Mutating a minibinder against an SCP domain-containing protein from Agaricineae

Target sequence: MFKFAVCLILSTFLGRVAGSEATVNLEARVASKDAWSDQVLSEHNKARGRYGAKPLQWSTSLFPPTNQYAQMCKFAHSDAQSRYGENLYASSNLNAGIADAIKSWMAEAYNHPGYNLATGHFTQVVWKDTTQVACALASCAAGTIFPIQPSKYIVCRYTPPGNYAGQFALVHPH

Starting binder sequence: MKDKFDKFVEAFKKKYSDDKELKEFIEEKSEEFEEIKSSKSSKEKLKLIKELKEKNLGYINDTVKAFLDGAVEYLEEEAEEE

This is the structural model for those sequences.
Amino acid sequence: MFKFAVCLILSTFLGRVAGSEATVNLEARVASKDAWSDQVLSEHNKARGRYGAKPLQWSTSLFPPTNQYAQMCKFAHSDAQSRYGENLYASSNLNAGIADAIKSWMAEAYNHPGYNLATGHFTQVVWKDTTQVACALASCAAGTIFPIQPSKYIVCRYTPPGNYAGQFALVHPH
Amino acid sequence: MKDKFDKFVEAFKKKYSDDKELKEFIEEKSEEFEEIKSSKSSKEKLKLIKELKEKNLGYINDTVKAFLDGAVEYLEEEAEEE
Repeated sequence: MFKFAVCLILSTFLGRVAGSEATVNLEARVASKDAWSDQVLSEHNKARGRYGAKPLQWSTSLFPPTNQYAQMCKFAHSDAQSRYGENLYASSNLNAGIADAIKSWMAEAYNHPGYNLATGHFTQVVWKDTTQVACALASCAAGTIFPIQPSKYIVCRYTPPGNYAGQFALVHPH
Repeated sequence: MKDKFDKFVEAFKKKYSDDKELKEFIEEKSEEFEEIKSSKSSKEKLKLIKELKEKNLGYINDTVKAFLDGAVEYLEEEAEEE
């Protein structure tokens, strides 16, 4: 009788304070990562298929620093130093996700056929030599990215980088 | 009391005051912004800002893209409240 009661009390205490938070965070992180990474890959690889680029794979090495950066809620490019390409997306639509980011980036391809094709986000999404991607989603408070509204913030990083040569030759006549 | 669109534009300009492309975009589109500000209803403002966004989908500056999306969302919230 007492042996069982003592075990339950000790197990409950440890589970509530340390184990439950760690277990919940680990399980949520793994489940969220798996479902999220599948969505990121699905949306990128649909767009890439339209442009004849091979499917991307998830980058487990890029994800942690990409997520850390996104959680800062700073709407600016990081200093990639040619190590990765980077696309940013922010929206005050709190239901926005990777599909909305891809839609916004790919819209650059539909601008004015035969003119200065907008490049940057779109060209990175479909960049043929890029093989890996990691994206992170942050919920950002009002006053961080948007001055009045809260937002969703998505940071995607790509390796090898696209656009890293720095210049898109199609943008301006000389 | 300023209208909701004008408040959004001024707040966004203040937060991203160092973004030259945002500043240039807003100056370039000043006639369109004045039309939006002077519109009689939130639904008309929403129509006009959606048209402006549609004409500028190819813009690559992150801040300009977020500004246009944010303006639409901000006015959609106002129109739904009415």

All structures here are computed rather than measured, as is every verdict on whether a mutation helps, hurts or makes no difference.

What does F12V do in the binder's first helix?

Result: Predicted binding is sharply reduced. The phenylalanine lies against target loop residues F146 and P147, whereas the mutant cannot be placed reliably on the target. Valine is probably too short to fill that hydrophobic space.

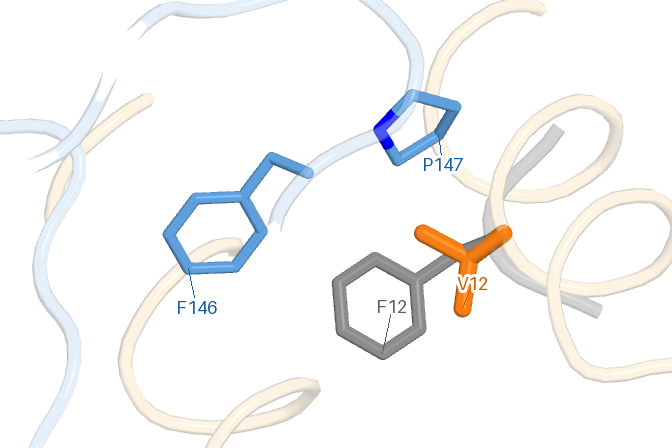
F12V beside target F146 and P147, with the old side chain gray, the new one orange and target residues blue. In every panel, a dashed line is a polar contact in that particular model; the text counts only contacts that most of the models share.

How does T63H fare in the binder's fourth helix?

Result: The modelled interaction gets stronger, and this mutant becomes the current lead. Threonine only grazes target F75, while histidine rests against it and hydrogen-bonds to its backbone. A ring with polar nitrogens seems well suited to doing both.

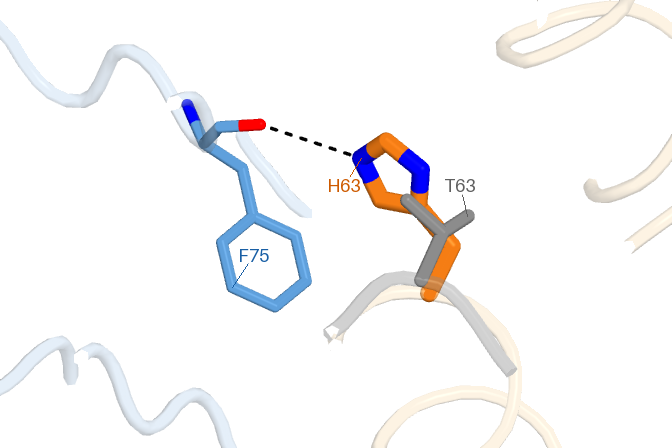
T63H beside target F75.

What happens when the current lead takes L57F/I60R/A66I/G70Y?

Result: Predicted affinity falls steeply. The binder shifts, and its loop residue 60 gives up target E108 and G120 to brush A118. Binder Y70 gains a hydrogen bond to target Q149, but binder F8 and F12 both lose target F146. No single mutation can be blamed.

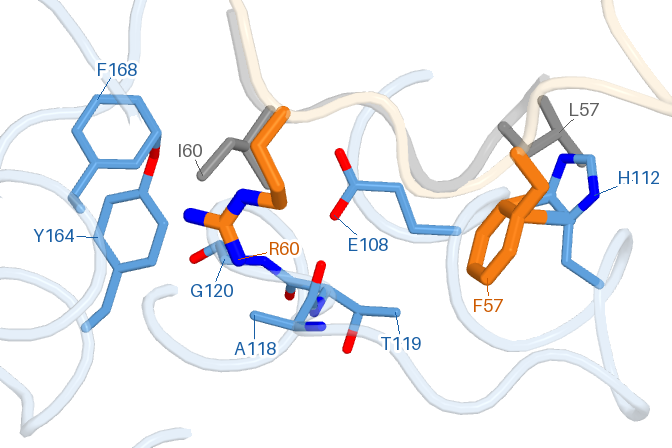
I60R and L57F near target E108, H112, A118 and G120, with the old binder laid onto the new pose.

What about A66R alone, in the fourth helix?

Result: It is expected to hurt badly. Alanine sits against target F75; arginine also reaches F146 and hydrogen-bonds to the backbone of A90. Yet binder Y16 loses target F75, and binder K65 loses a hydrogen bond to target S104. The long side chain may gain contacts at its neighbors' expense.

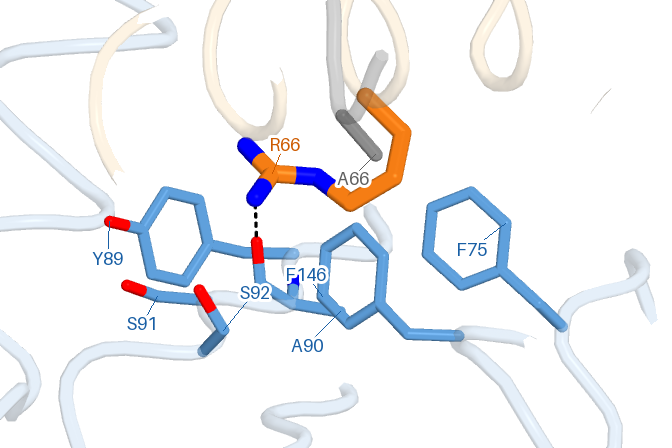
A66R among target F75, A90 and F146.

Where does F12Y/Y16A/I60V/A66E lead?

Result: The modelled interaction gets much weaker, with no dependable bound arrangement. Alanine cannot make binder Y16's hydrogen bond to the backbone of target I145, and glutamate would put a charge beside target F75. Both are plausible costs, but neither is tested separately.

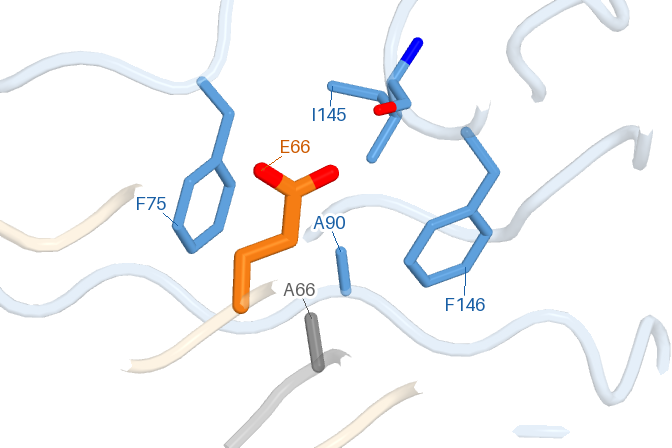
A66E with target F75, A90, I145 and F146.

Does Y74F, which removes a hydroxyl from the fourth helix, matter?

Result: Predicted binding is essentially unchanged, and the current lead stays. Tyrosine leans on target I148 and Q149, while phenylalanine only skims Q149, so these contacts appear to contribute little.

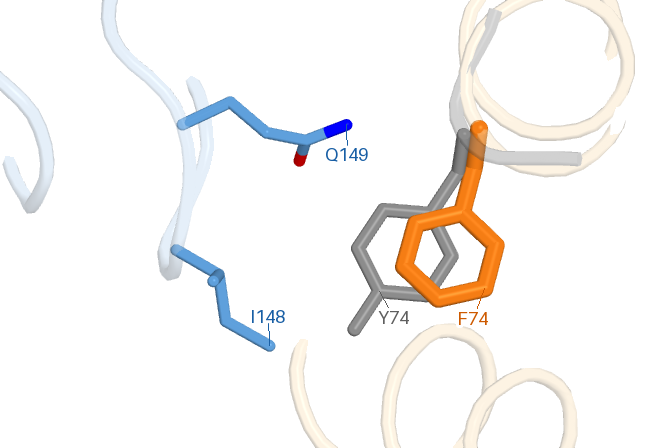
Y74F beside target I148 and Q149.

What is the effect of K15E/Y16M/A66L/Y74Q?

Result: The set is predicted to weaken binding greatly. Binder K15 hydrogen-bonds to the backbone of target G143 and T144; glutamate, which cannot donate such bonds, touches only P147. Binder M16 keeps neither of tyrosine's contacts, with target F75 and I145. Wider contact at binder L66 and a hydrogen bond from Q74 to target Q149 evidently do not compensate.

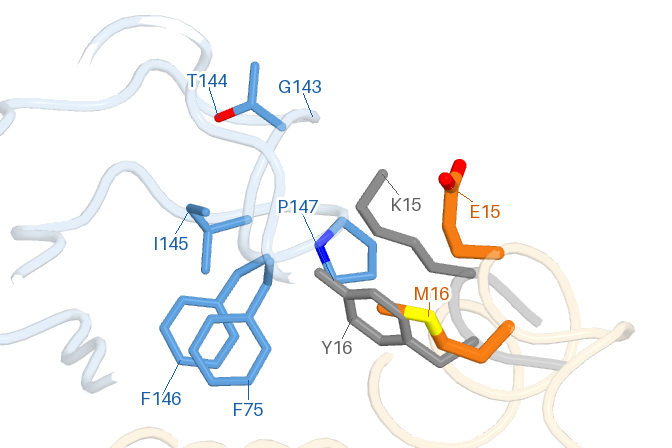
K15E and Y16M near target F75 and the loop from G143 to P147.

How does the binder respond to L57A, in its loop?

Result: Predicted affinity holds about level, and the mutation is not kept. Leucine touches target A107, whereas alanine touches N111. The large side chain seems dispensable here.

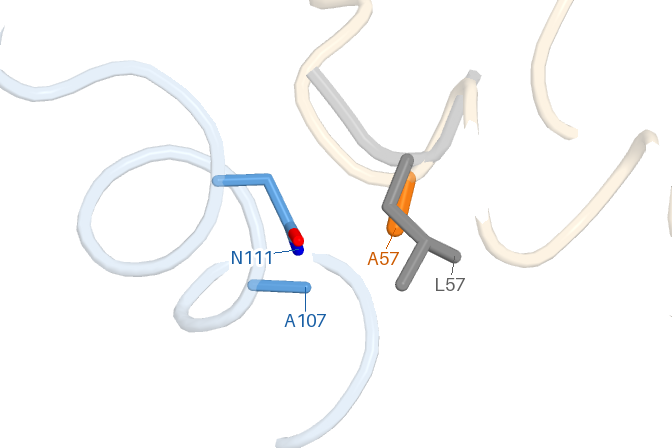
L57A near target A107 and N111.

What does an aromatic ring do at position 66, as in A66W?

Result: Predicted binding drops sharply. Tryptophan extends alanine's contact with target F75 to A90, I145 and F146, but binder F8, Y16 and I60 each lose a contact. Since arginine also fares poorly here, bulk is a likelier problem than charge alone.

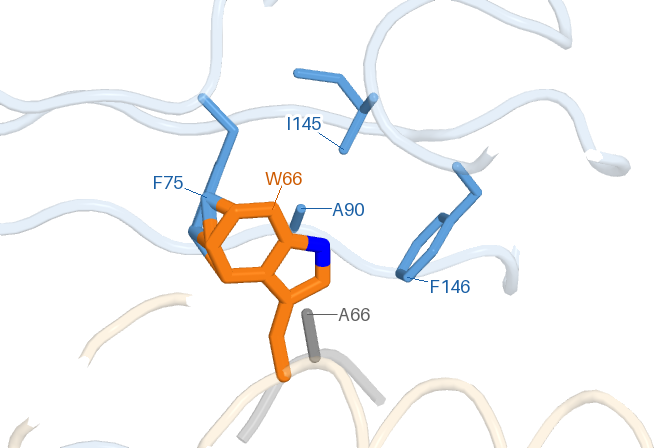
A66W among target F75, A90, I145 and F146.

What follows from Y16M/I60Q/A66I/E73A?

Result: This combination is expected to hurt considerably. Binder Q60 adds a hydrogen bond to the backbone of target T119, but M16 lacks tyrosine's bond to target I145. Position 66 is enlarged again, and binder D62 loses target H77 and L88. How the damage divides among the mutations is unclear.

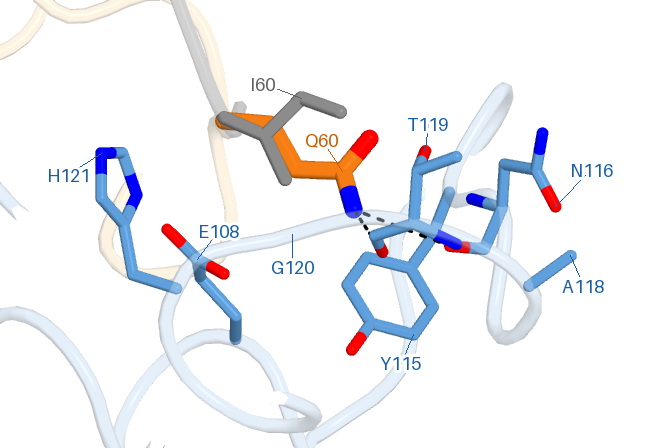
I60Q near target E108, Y115, T119 and G120.

What does G70Y do by itself in the fourth helix?

Result: The modelled interaction gets weaker. Glycine hardly reaches target S92, F146 and Q149, and tyrosine presses against all three. However, binder F8 loses target F146 and binder Y74 loses target Q149, suggesting that the ring crowds out existing contacts.

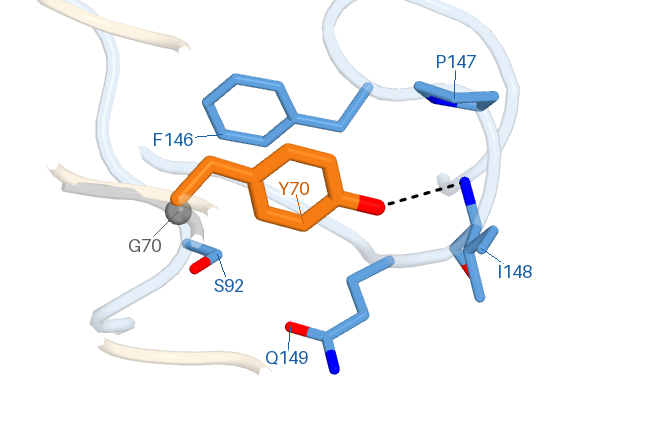
G70Y among target S92, F146 and Q149.

How does F12W/L57M/K65E/A66R compare with the current lead?

Result: Predicted affinity falls a long way, and the binder changes position. Binder K65 hydrogen-bonds to target S104 and forms a salt bridge with E108; glutamate loses both and brings like charges together. Binder W12 adds contact with target P147, but the mutant also carries A66R, which is costly even alone.

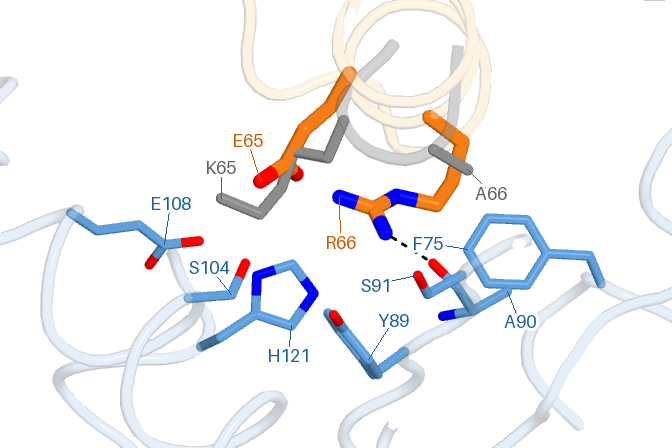
A66R and K65E near target F75, A90, S104 and E108.

And what of F12W/K23M/E73N/E76K?

Result: Predicted binding is improved, and all four mutations pass into the current lead. Binder W12 covers target F146 and P147, where phenylalanine in the preceding lead meets only F146. Binder N73 trades glutamate's contact with target N93 for a hydrogen bond to S92, and binder D69 gains one to target S91. Positions 23 and 76 make no lasting target contact before or after. The broader ring and new bonds may help, but no mutation is isolated.

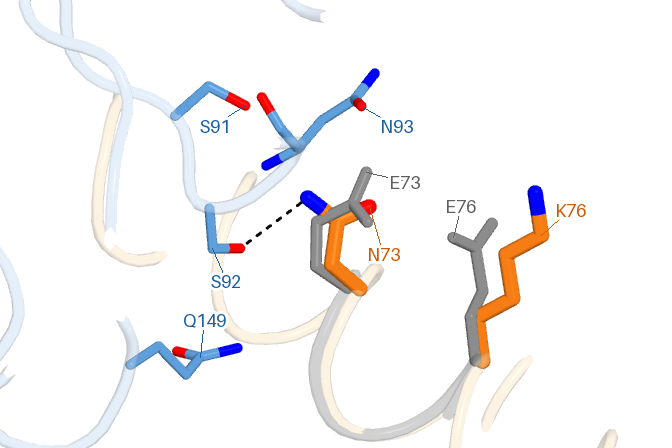
E73N and E76K with target S91, S92, N93 and Q149.

What does W12M/G58D/D62K/H63F do to this lead?

Result: It is predicted to weaken binding severely. Binder D62 hydrogen-bonds to target H77 and H121, and binder H63 to the backbone of target F75. Lysine and phenylalanine stay in contact but make none of these bonds, while binder M12 retains tryptophan's partners. The lost polar pairing is a likely contributor.

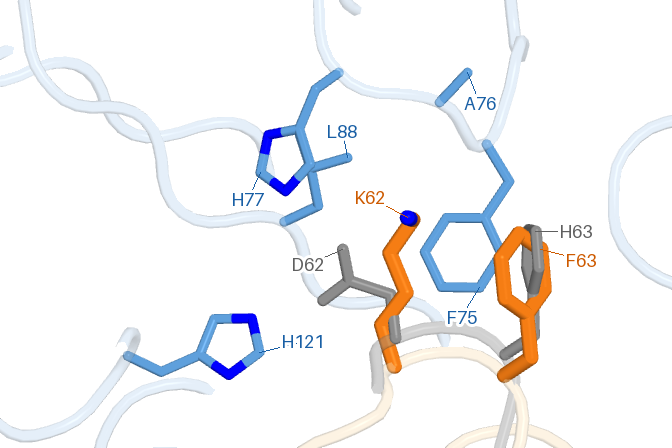
D62K and H63F near target F75, H77, L88 and H121.

What comes of Y16K/L57F/Y59F/K65I?

Result: Predicted binding is reduced. Binder K16 makes only glancing contact with target F75 and I145, and binder I65 cannot reproduce lysine's bonds to target S104 and E108. Binder F57 gains a backbone hydrogen bond to target N111, apparently too little to offset the losses.

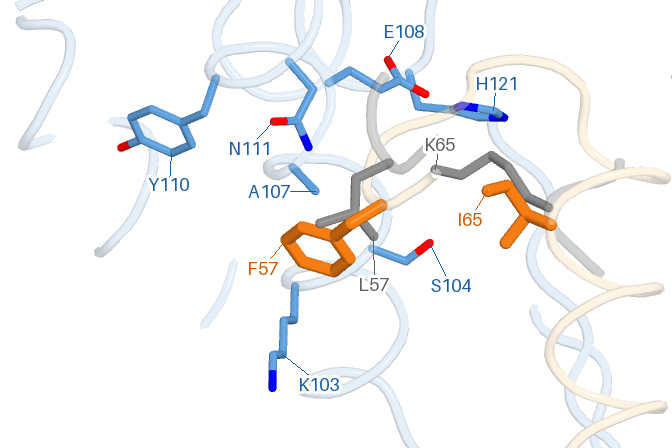
L57F and K65I near target S104, A107, E108 and N111.

How does A11F/Y16Q/L57F/D62V fare?

Result: The modelled interaction gets far weaker, and no trustworthy complex emerges. Valine cannot make binder D62's bonds to the target histidines, glutamine lacks Y16's ring, and F11 adds bulk where alanine meets target P147. Any of these could contribute.

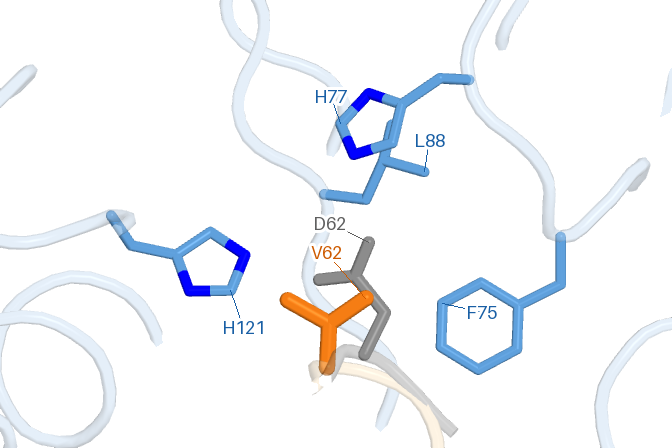
D62V near target F75, H77, L88 and H121, with the mutant laid onto the earlier design's pose.

The best design overall carries F12W/K23M/T63H/E73N/E76K. It is predicted to bind more strongly than the start, with a confidently modelled interface.

Final binder sequence: MKDKFDKFVEAWKKKYSDDKELMEFIEEKSEEFEEIKSSKSSKEKLKLIKELKEKNLGYINDHVKAFLDGAVNYLKEEAEEE

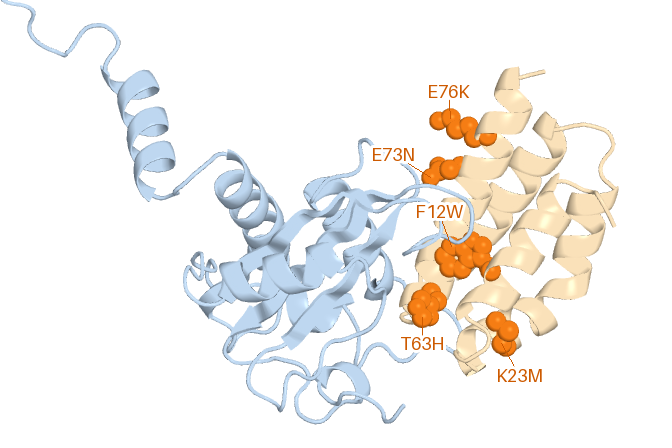
The final complex, with the target pale blue, the binder pale orange and side chains that differ from the start as orange spheres.

So what does this target want? Along its loop from G143 to P147, the predictions favor a large hydrophobic side chain at binder position 12, tryptophan in the best design, with K15 and Y16 bonding to the target backbone. On the fourth helix they favor H63 against target F75, D62 paired with target H77 and H121, and K65 reaching target S104 and E108. Binder D69 and N73 add polar contacts with target S91 and S92. Single mutations support the choice of histidine at 63 and the need for size at 12, while the case for the rest comes from contacts and combined mutants.

The predictions also favor keeping binder A66 and G70 small, because the larger residues tried there add contacts while others are lost. Binder positions 57 and 74 tolerate alanine and phenylalanine, respectively. What they discourage is valine at 12, bulk at 66 or 70 and, less certainly, a negative charge facing target E108 or the loss of the hydrogen bonds made by binder residues 15, 16, 62, 63 and 65.